Engineer: The target is mannose-6-phosphate isomerase from Bullifex, possibly just one domain of it.

Target sequence: MVVDELKNIQKYEAILPALKDYKSYLYSECEDMNAFHSDSKKSTLIISKEGSCKLATTWREVKNSRDTTAVIILKEGEFALFLPGEKYLTKNCGKTIKFVLE

Starting minibinder: LSSLKYLRLLERRFKKKGYRVIREDVDGVIYLNVYRNNKLAAVFAYDKKEGVMRIYIYDKSILD

A model of the two together, with the target as the first chain:
Amino acid sequence: MVVDELKNIQKYEAILPALKDYKSYLYSECEDMNAFHSDSKKSTLIISKEGSCKLATTWREVKNSRDTTAVIILKEGEFALFLPGEKYLTKNCGKTIKFVLE
Amino acid sequence: LSSLKYLRLLERRFKKKGYRVIREDVDGVIYLNVYRNNKLAAVFAYDKKEGVMRIYIYDKSILD
Repeated sequence: MVVDELKNIQKYEAILPALKDYKSYLYSECEDMNAFHSDSKKSTLIISKEGSCKLATTWREVKNSRDTTAVIILKEGEFALFLPGEKYLTKNCGKTIKFVLE
Repeated sequence: LSSLKYLRLLERRFKKKGYRVIREDVDGVIYLNVYRNNKLAAVFAYDKKEGVMRIYIYDKSILD
């Protein structure tokens, strides 16, 4: 999971070129989720347009088989990027848009 | 875009920019270690069993 201010998003084209034209991809408004989701092939870009959005991600540590969860508040004017296979959950979101990238 | 093709694209891109890039395969996880000035700047990790890509950026200058 990558989080930064939206004004910096162009720098991340270095790792994901699809970010150059992210607005051309399929998008929807974020809603409250009851379970973690992941996309095995596509990256997910989440942008907080107004207010904030509670984000969670979870993963399993390979060596210790421990489940770990990180929770953050995505602030207005911030984005979060989830790479393929990364799990995410959104709750209590203001105006927040999700783009599904290649 | 398969995760393996993506790692190879990143490897080529960072090498072209002059970074030292070391690829390792350890316990079913492929690591792409990117060095700047002999200091670890980023790691891209693909866990083949779980199908999960992870990124660790220690030096954001690699994004420039």

Analyst: All structures and binding effects here are model predictions, so experiments might show something different.

Engineer: Could M53L cost the binder some of its grip on the target?

Analyst: Yes, the predicted grip loosens. The edit puts a branched leucine in place of a flexible methionine in the binder's fourth strand. Neither version docks in a reliable position, so contacts cannot explain the drop. The starting design remains the parent.

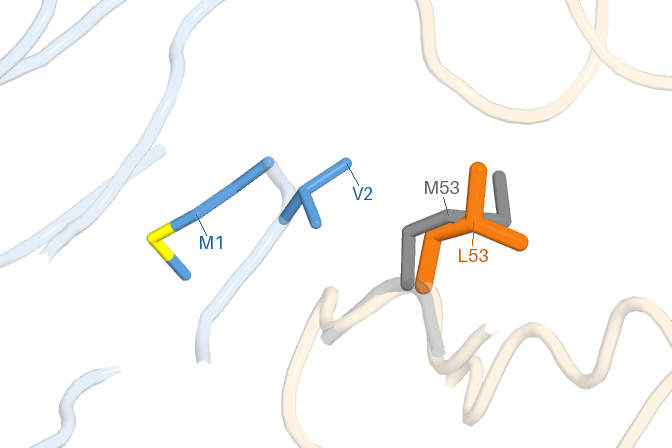
M53L with the old binder laid onto the new pose, showing the old side chain in gray, the new one in orange, and target Met1 and Val2 in blue. Throughout, dashed lines are the polar contacts of just the one model drawn; the text follows the consensus of the predictions, so the two can differ.

Engineer: What consequence does S3A have for binding?

Analyst: Predicted binding becomes stronger, and S3A enters the parent. The binder now has a credible pose, although Ala3, in its first helix, makes no lasting contact with the target. Alanine favors helices more than serine does, so the benefit may be indirect.

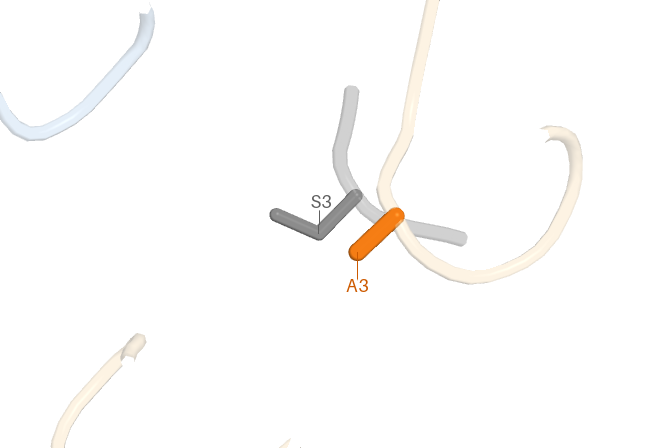
S3A, with no target residue near enough to draw.

Engineer: How does R54K alter the interaction?

Analyst: The modelled interaction is greatly diminished. Arg54, in the binder's fourth strand, lies against target Trp59, and with lysine the docking becomes uncertain. Positive charge alone is apparently not enough. Arginine's flat guanidinium group may suit the indole ring better, and it stays.

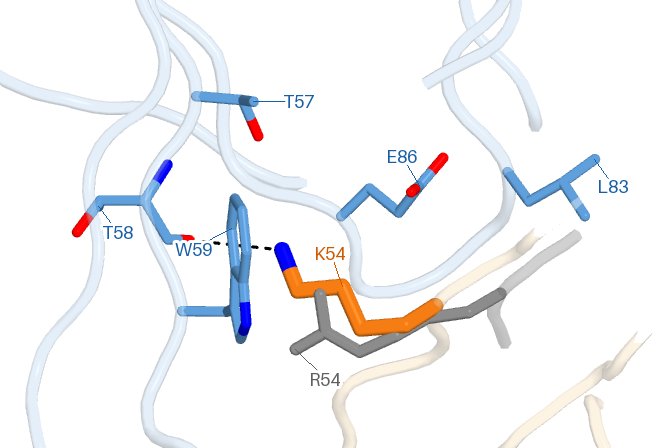
R54K beside target Trp59, Leu83 and Glu86.

Engineer: Up, down or flat: how does I55P affect binding?

Analyst: Sharply up in the prediction, so we keep it. In the same strand, Ile55 touches target Ile15 and Leu83. Pro55 holds on to Leu83 and trades Ile15 for Val2, while binder Arg54 gains contact with target Glu86. Proline often disrupts strands, but here its rigid ring may set the backbone in a shape that fits.

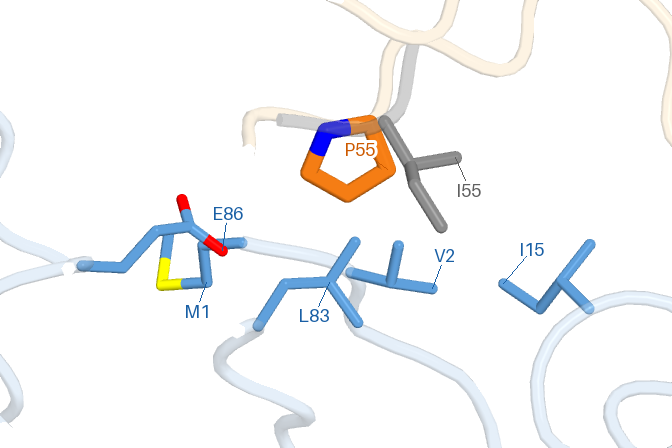
I55P among target Val2, Ile15, Leu83 and Glu86.

Engineer: Does F44Y damage binding?

Analyst: It does; predicted binding suffers badly, and we discard the edit. Phe44, in the binder's third strand, rests on target Ile15, whereas the tyrosine variant has no dependable pose. The only addition is a hydroxyl, which suggests that this greasy spot has little tolerance for a polar group.

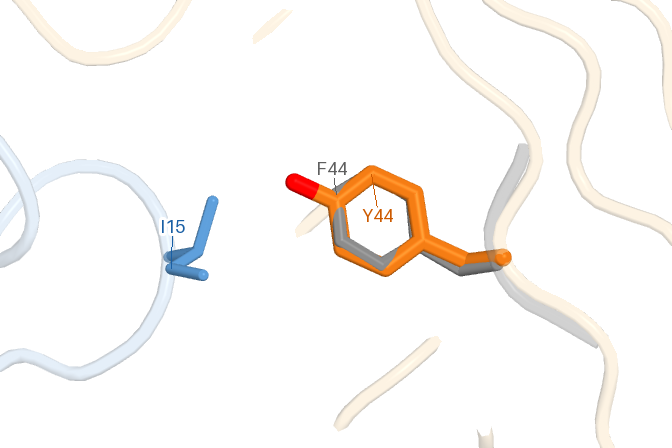
F44Y near target Ile15, with the variant laid onto the earlier pose.

Engineer: What is the impact of D27P on binding strength?

Analyst: Computed strength decreases steeply, so Asp27 stays. Either residue in this binder loop only grazes target Val62. Elsewhere, though, binder Met53 loses its contact with target Leu83 and its backbone hydrogen bond to Pro84, and binder Lys49 comes close to the like-charged target Arg60. Stiffening the loop may shift how the whole sheet sits.

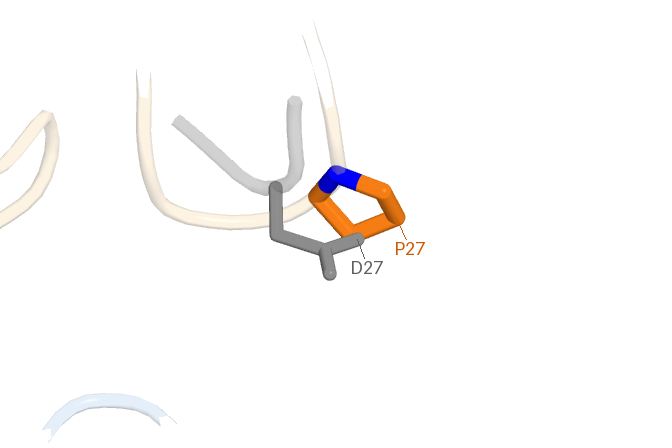
D27P, with no target residue within drawing range.

Engineer: Could D64Q weaken the binder's grip?

Analyst: Yes, the predicted grip loosens a great deal, and the parent stands. Asp64, at the end of the binder's tail, forms a salt bridge with target Lys11. With neutral glutamine, no clear pose emerges. This particular parent may depend on that charge pair.

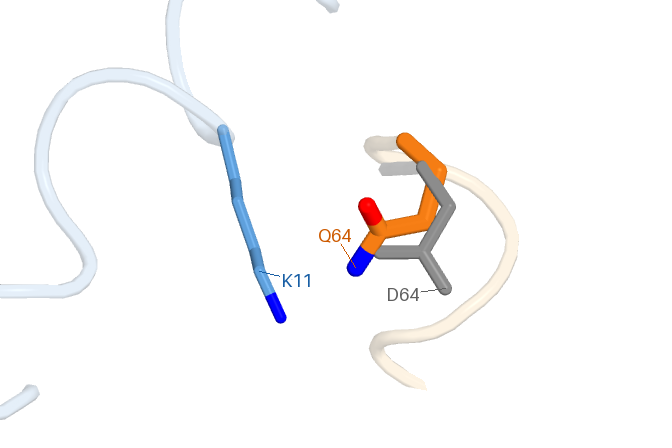
D64Q near target Lys11, with the variant laid onto the earlier pose.

Engineer: And what does D64V do to binding?

Analyst: Binding is predicted to become much weaker, so this edit goes too. Valine cannot pair with target Lys11 either, and the binder's placement is again unresolved. Similar results from a polar and a nonpolar replacement point to the lost charge, at least in this parent.

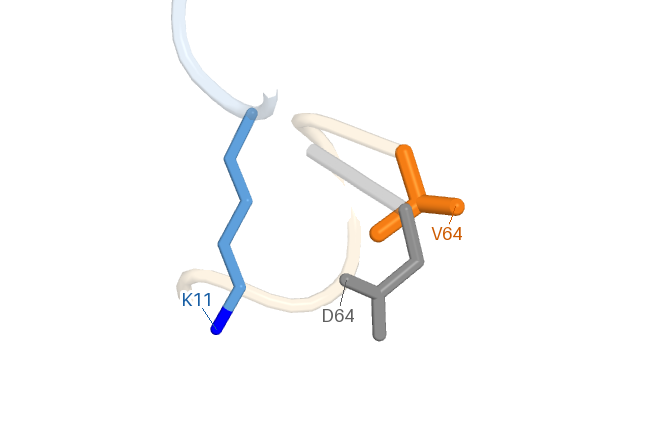
D64V beside target Lys11.

Engineer: How does K60A change the interaction?

Analyst: It is heavily diminished in the model, and Lys60 stays. From the loop after the binder's fourth strand, that lysine makes a salt bridge with target Asp4. Alanine has neither the reach nor the charge, which probably explains why the variant finds no settled position.

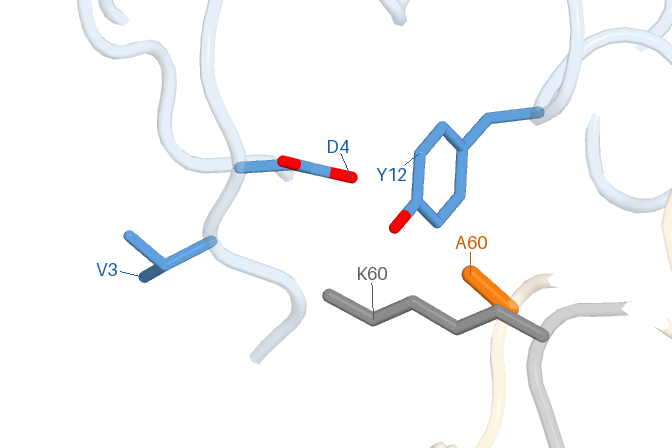
K60A with target Val3, Asp4 and Tyr12.

Engineer: Is binding up, down or flat with V52S?

Analyst: Up, by prediction, and V52S joins the parent. Val52, early in the binder's fourth strand, touches target Gly85 and Glu86, while serine touches only Gly85. Binder Glu50 now lies along target Arg60 and hydrogen-bonds to its backbone, despite nearing the like-charged Asp67. The smaller side chain may let the neighboring loop settle closer.

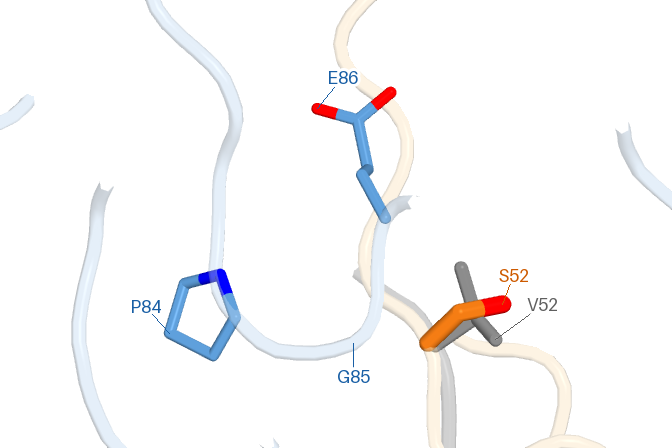
V52S next to target Pro84, Gly85 and Glu86.

Engineer: Does E50F harm binding?

Analyst: It does; modelled binding suffers severely, so Glu50 remains. Phenylalanine in this loop meets target Trp59, Arg60 and Lys87, but gives up the hydrogen bond to Arg60's backbone. Binder Ala3, Tyr6 and Phe44 gain contacts, yet Ser52 leaves target Gly85, Arg54 loses its packing with Glu86, and Met53 loses its backbone bond to Pro84. The bulky ring seems to pry the fourth strand away, outweighing those gains.

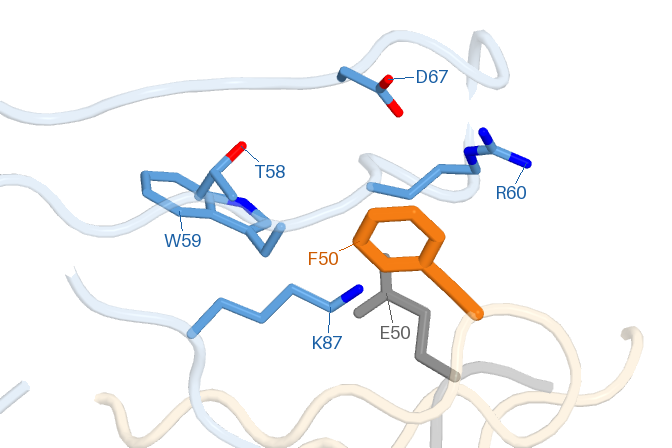
E50F among target Trp59, Arg60, Asp67 and Lys87.

Engineer: What impact does R54Q have on binding strength?

Analyst: Predicted strength decreases, and the parent is unchanged. Binder Arg54 by now touches target Trp59 and Glu86 and forms a salt bridge with the latter. Glutamine still touches both but cannot form the bridge, and binder Glu50's bond to target Arg60 also disappears. Together with the lysine result, this suggests that both shape and charge matter.

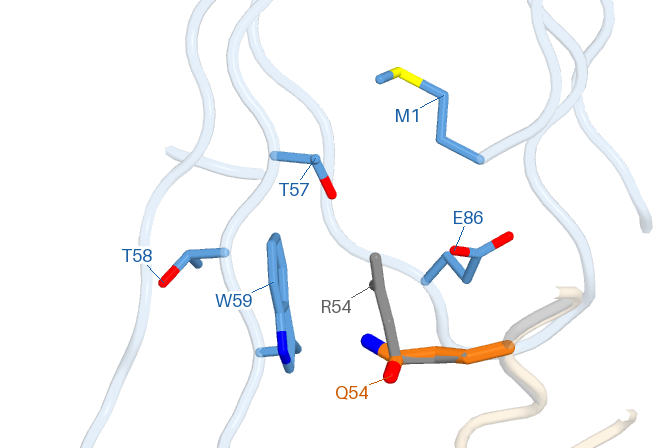
R54Q beside target Trp59 and Glu86.

Engineer: Could F44R cost the binder some grip?

Analyst: Yes, the computed grip loosens drastically, so we leave it out. A charged side chain replaces the binder's ring against target Ile15, and the pose can no longer be trusted. As with tyrosine, polarity at a hydrophobic contact is the likely problem.

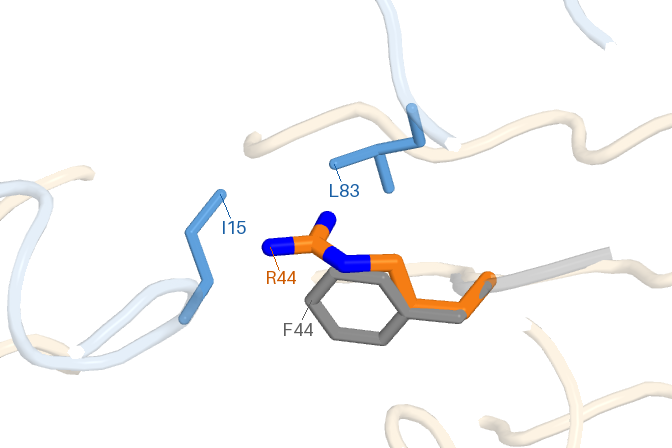
F44R near target Ile15 and Leu83, with the variant laid onto the earlier pose.

Engineer: What consequence does I57V have?

Analyst: Hardly any; predicted binding is about the same, and Ile57 stays. From the binder's fourth strand it only brushes target Val2, Tyr12 and Ile15. Valine, one carbon smaller, still brushes Val2 and Ile15, so the lost touch with Tyr12 appears to be worth little.

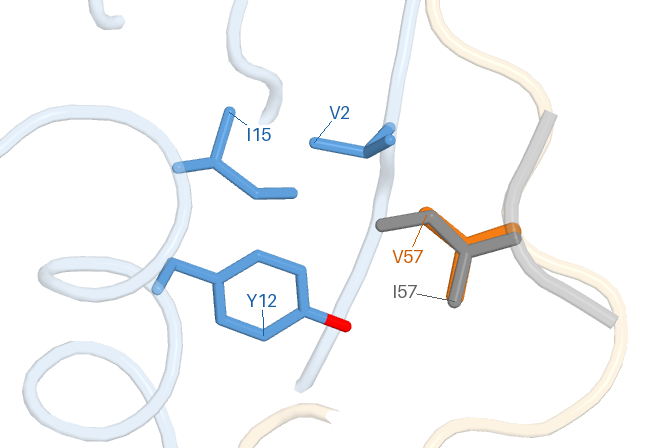
I57V with target Val2, Tyr12 and Ile15.

Engineer: How does R54E alter the interaction?

Analyst: The predicted interaction is much diminished, and we reject the edit. The binder loses the arginine that lies on target Trp59 and pairs with Glu86, and no convincing pose remains. Putting one acid beside another plausibly turns attraction into repulsion.

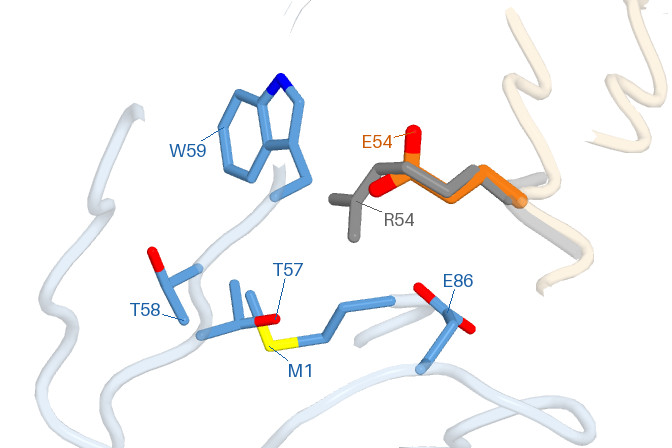
R54E close to target Trp59 and Glu86.

Engineer: Up, down or flat for M53L, now on the current parent?

Analyst: Up in the model, so this time it is carried forward. Like methionine, Leu53 sits against target Leu83 and makes a backbone hydrogen bond with Pro84. The differences lie elsewhere: binder Leu1 forms a backbone bond with target Lys41, Tyr6 meets Pro84, and Leu63 meets Ala14, while Asp64 loses its salt bridge to Lys11. Leucine may subtly reseat the binder, a benefit that perhaps needs the established pose missing in round one.

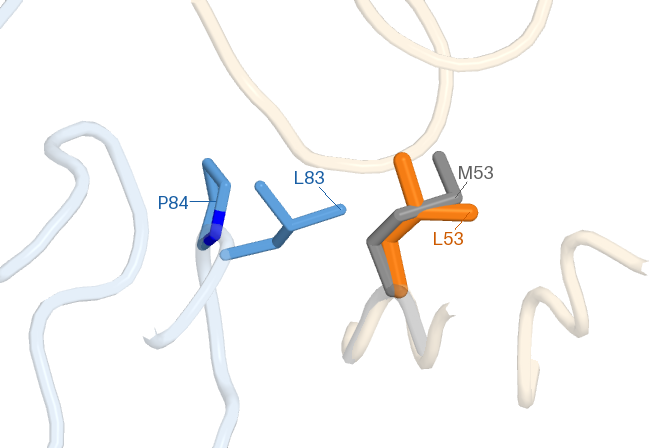
M53L against target Leu83 and Pro84.

Engineer: Does L1E damage binding?

Analyst: It does; predicted binding suffers, and Leu1 stays. The binder's first residue loses its backbone hydrogen bond with target Lys41, and glutamate merely skims Ser40. Since that bond does not use the side chain, the edit presumably moves the end of the chain. A nearby lysine is no guarantee of a salt bridge.

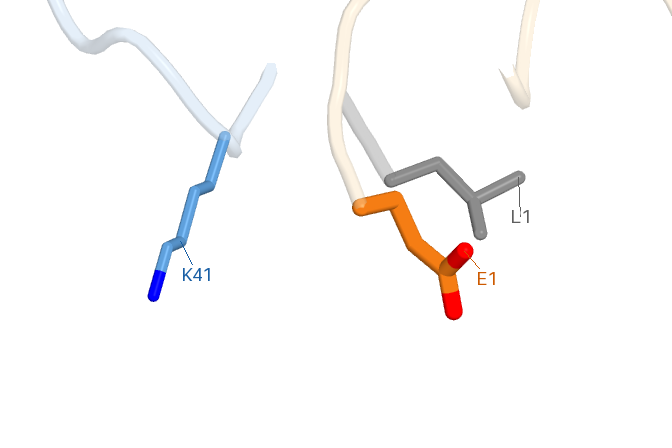
L1E near target Lys41.

Engineer: What is the impact of Y6L on binding strength?

Analyst: Computed strength increases, and Y6L enters the parent. Tyr6, in the binder's first helix, touches target Leu16 and Pro84 and hydrogen-bonds to the backbone of Ile15. Leucine gives up that bond, keeps the other contacts and adds Leu83. Binder Ala3 now reaches target Pro84, Leu9 reaches Pro17, and Arg13 bonds to the backbone of Glu13. The smaller, nonpolar side chain probably lets the helix nestle closer.

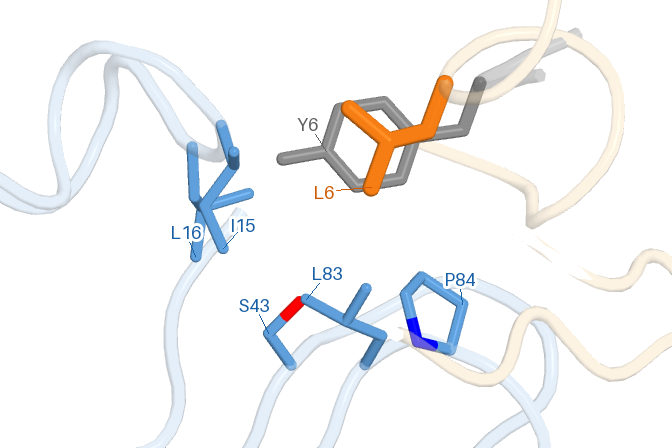
Y6L among target Ile15, Leu16, Leu83 and Pro84.

Engineer: Could D64S loosen the grip?

Analyst: No, the predicted grip stays much as before, and the parent keeps Asp64. In this parent the aspartate is only just in contact with target Lys11, and serine has no persistent contact at all. The salt bridge is already gone, which may be why removing the charge costs so much less than with glutamine or valine earlier.

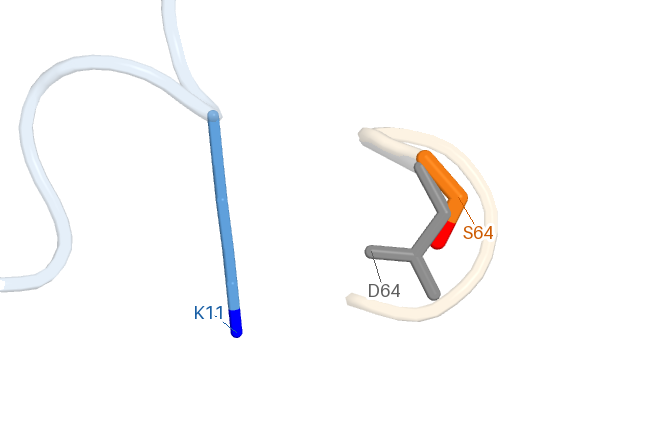
D64S near target Lys11.

Engineer: Which design is best overall?

Analyst: The one carrying S3A, Y6L, V52S, M53L and I55P. It is predicted to bind far better than the starting design, with a confidently modelled interface.

Its sequence: LSALKLLRLLERRFKKKGYRVIREDVDGVIYLNVYRNNKLAAVFAYDKKEGSLRPYIYDKSILD

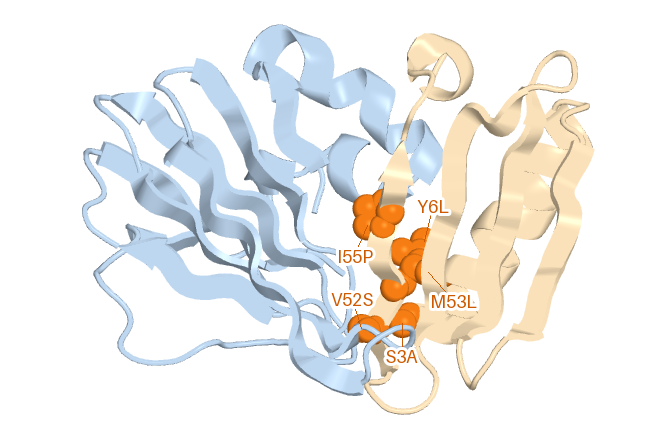
The whole final complex, with the target pale blue, the binder pale orange, and side chains that differ from the start as orange spheres.

Engineer: So what does this target want from a binder?

Analyst: The predictions favor nonpolar side chains over the target's Val2, Ile15, Leu16, Pro17, Leu83 and Pro84. The binder's helix supplies Ala3, Leu6, Leu9, Leu10 and Phe14, and its sheet supplies Phe44, Leu53, Pro55 and Ile57, where valine does about as well. A small serine at binder position 52 suits the approach to target Gly85, and backbone hydrogen bonds join binder Leu53 to target Pro84 and binder Leu1 to target Lys41.

Around that core, they favor specific polar partners: binder Arg54 for target Trp59 and Glu86, binder Lys60 for target Asp4, and binder Glu50 for the backbone of target Arg60. Binder Asp47 also forms a salt bridge with Arg60, though no edit tests it. The acid at binder position 64 seems important only while it bridges to target Lys11.

On the binder, the predictions argue against polar groups at 44, any of the tried replacements for Arg54, loss of the lysine at 60, a bulky ring at 50, proline at 27 and glutamate at 1. They also warn against extra contacts that come at the price of the fourth strand's hold on target Pro84, Gly85 and Glu86.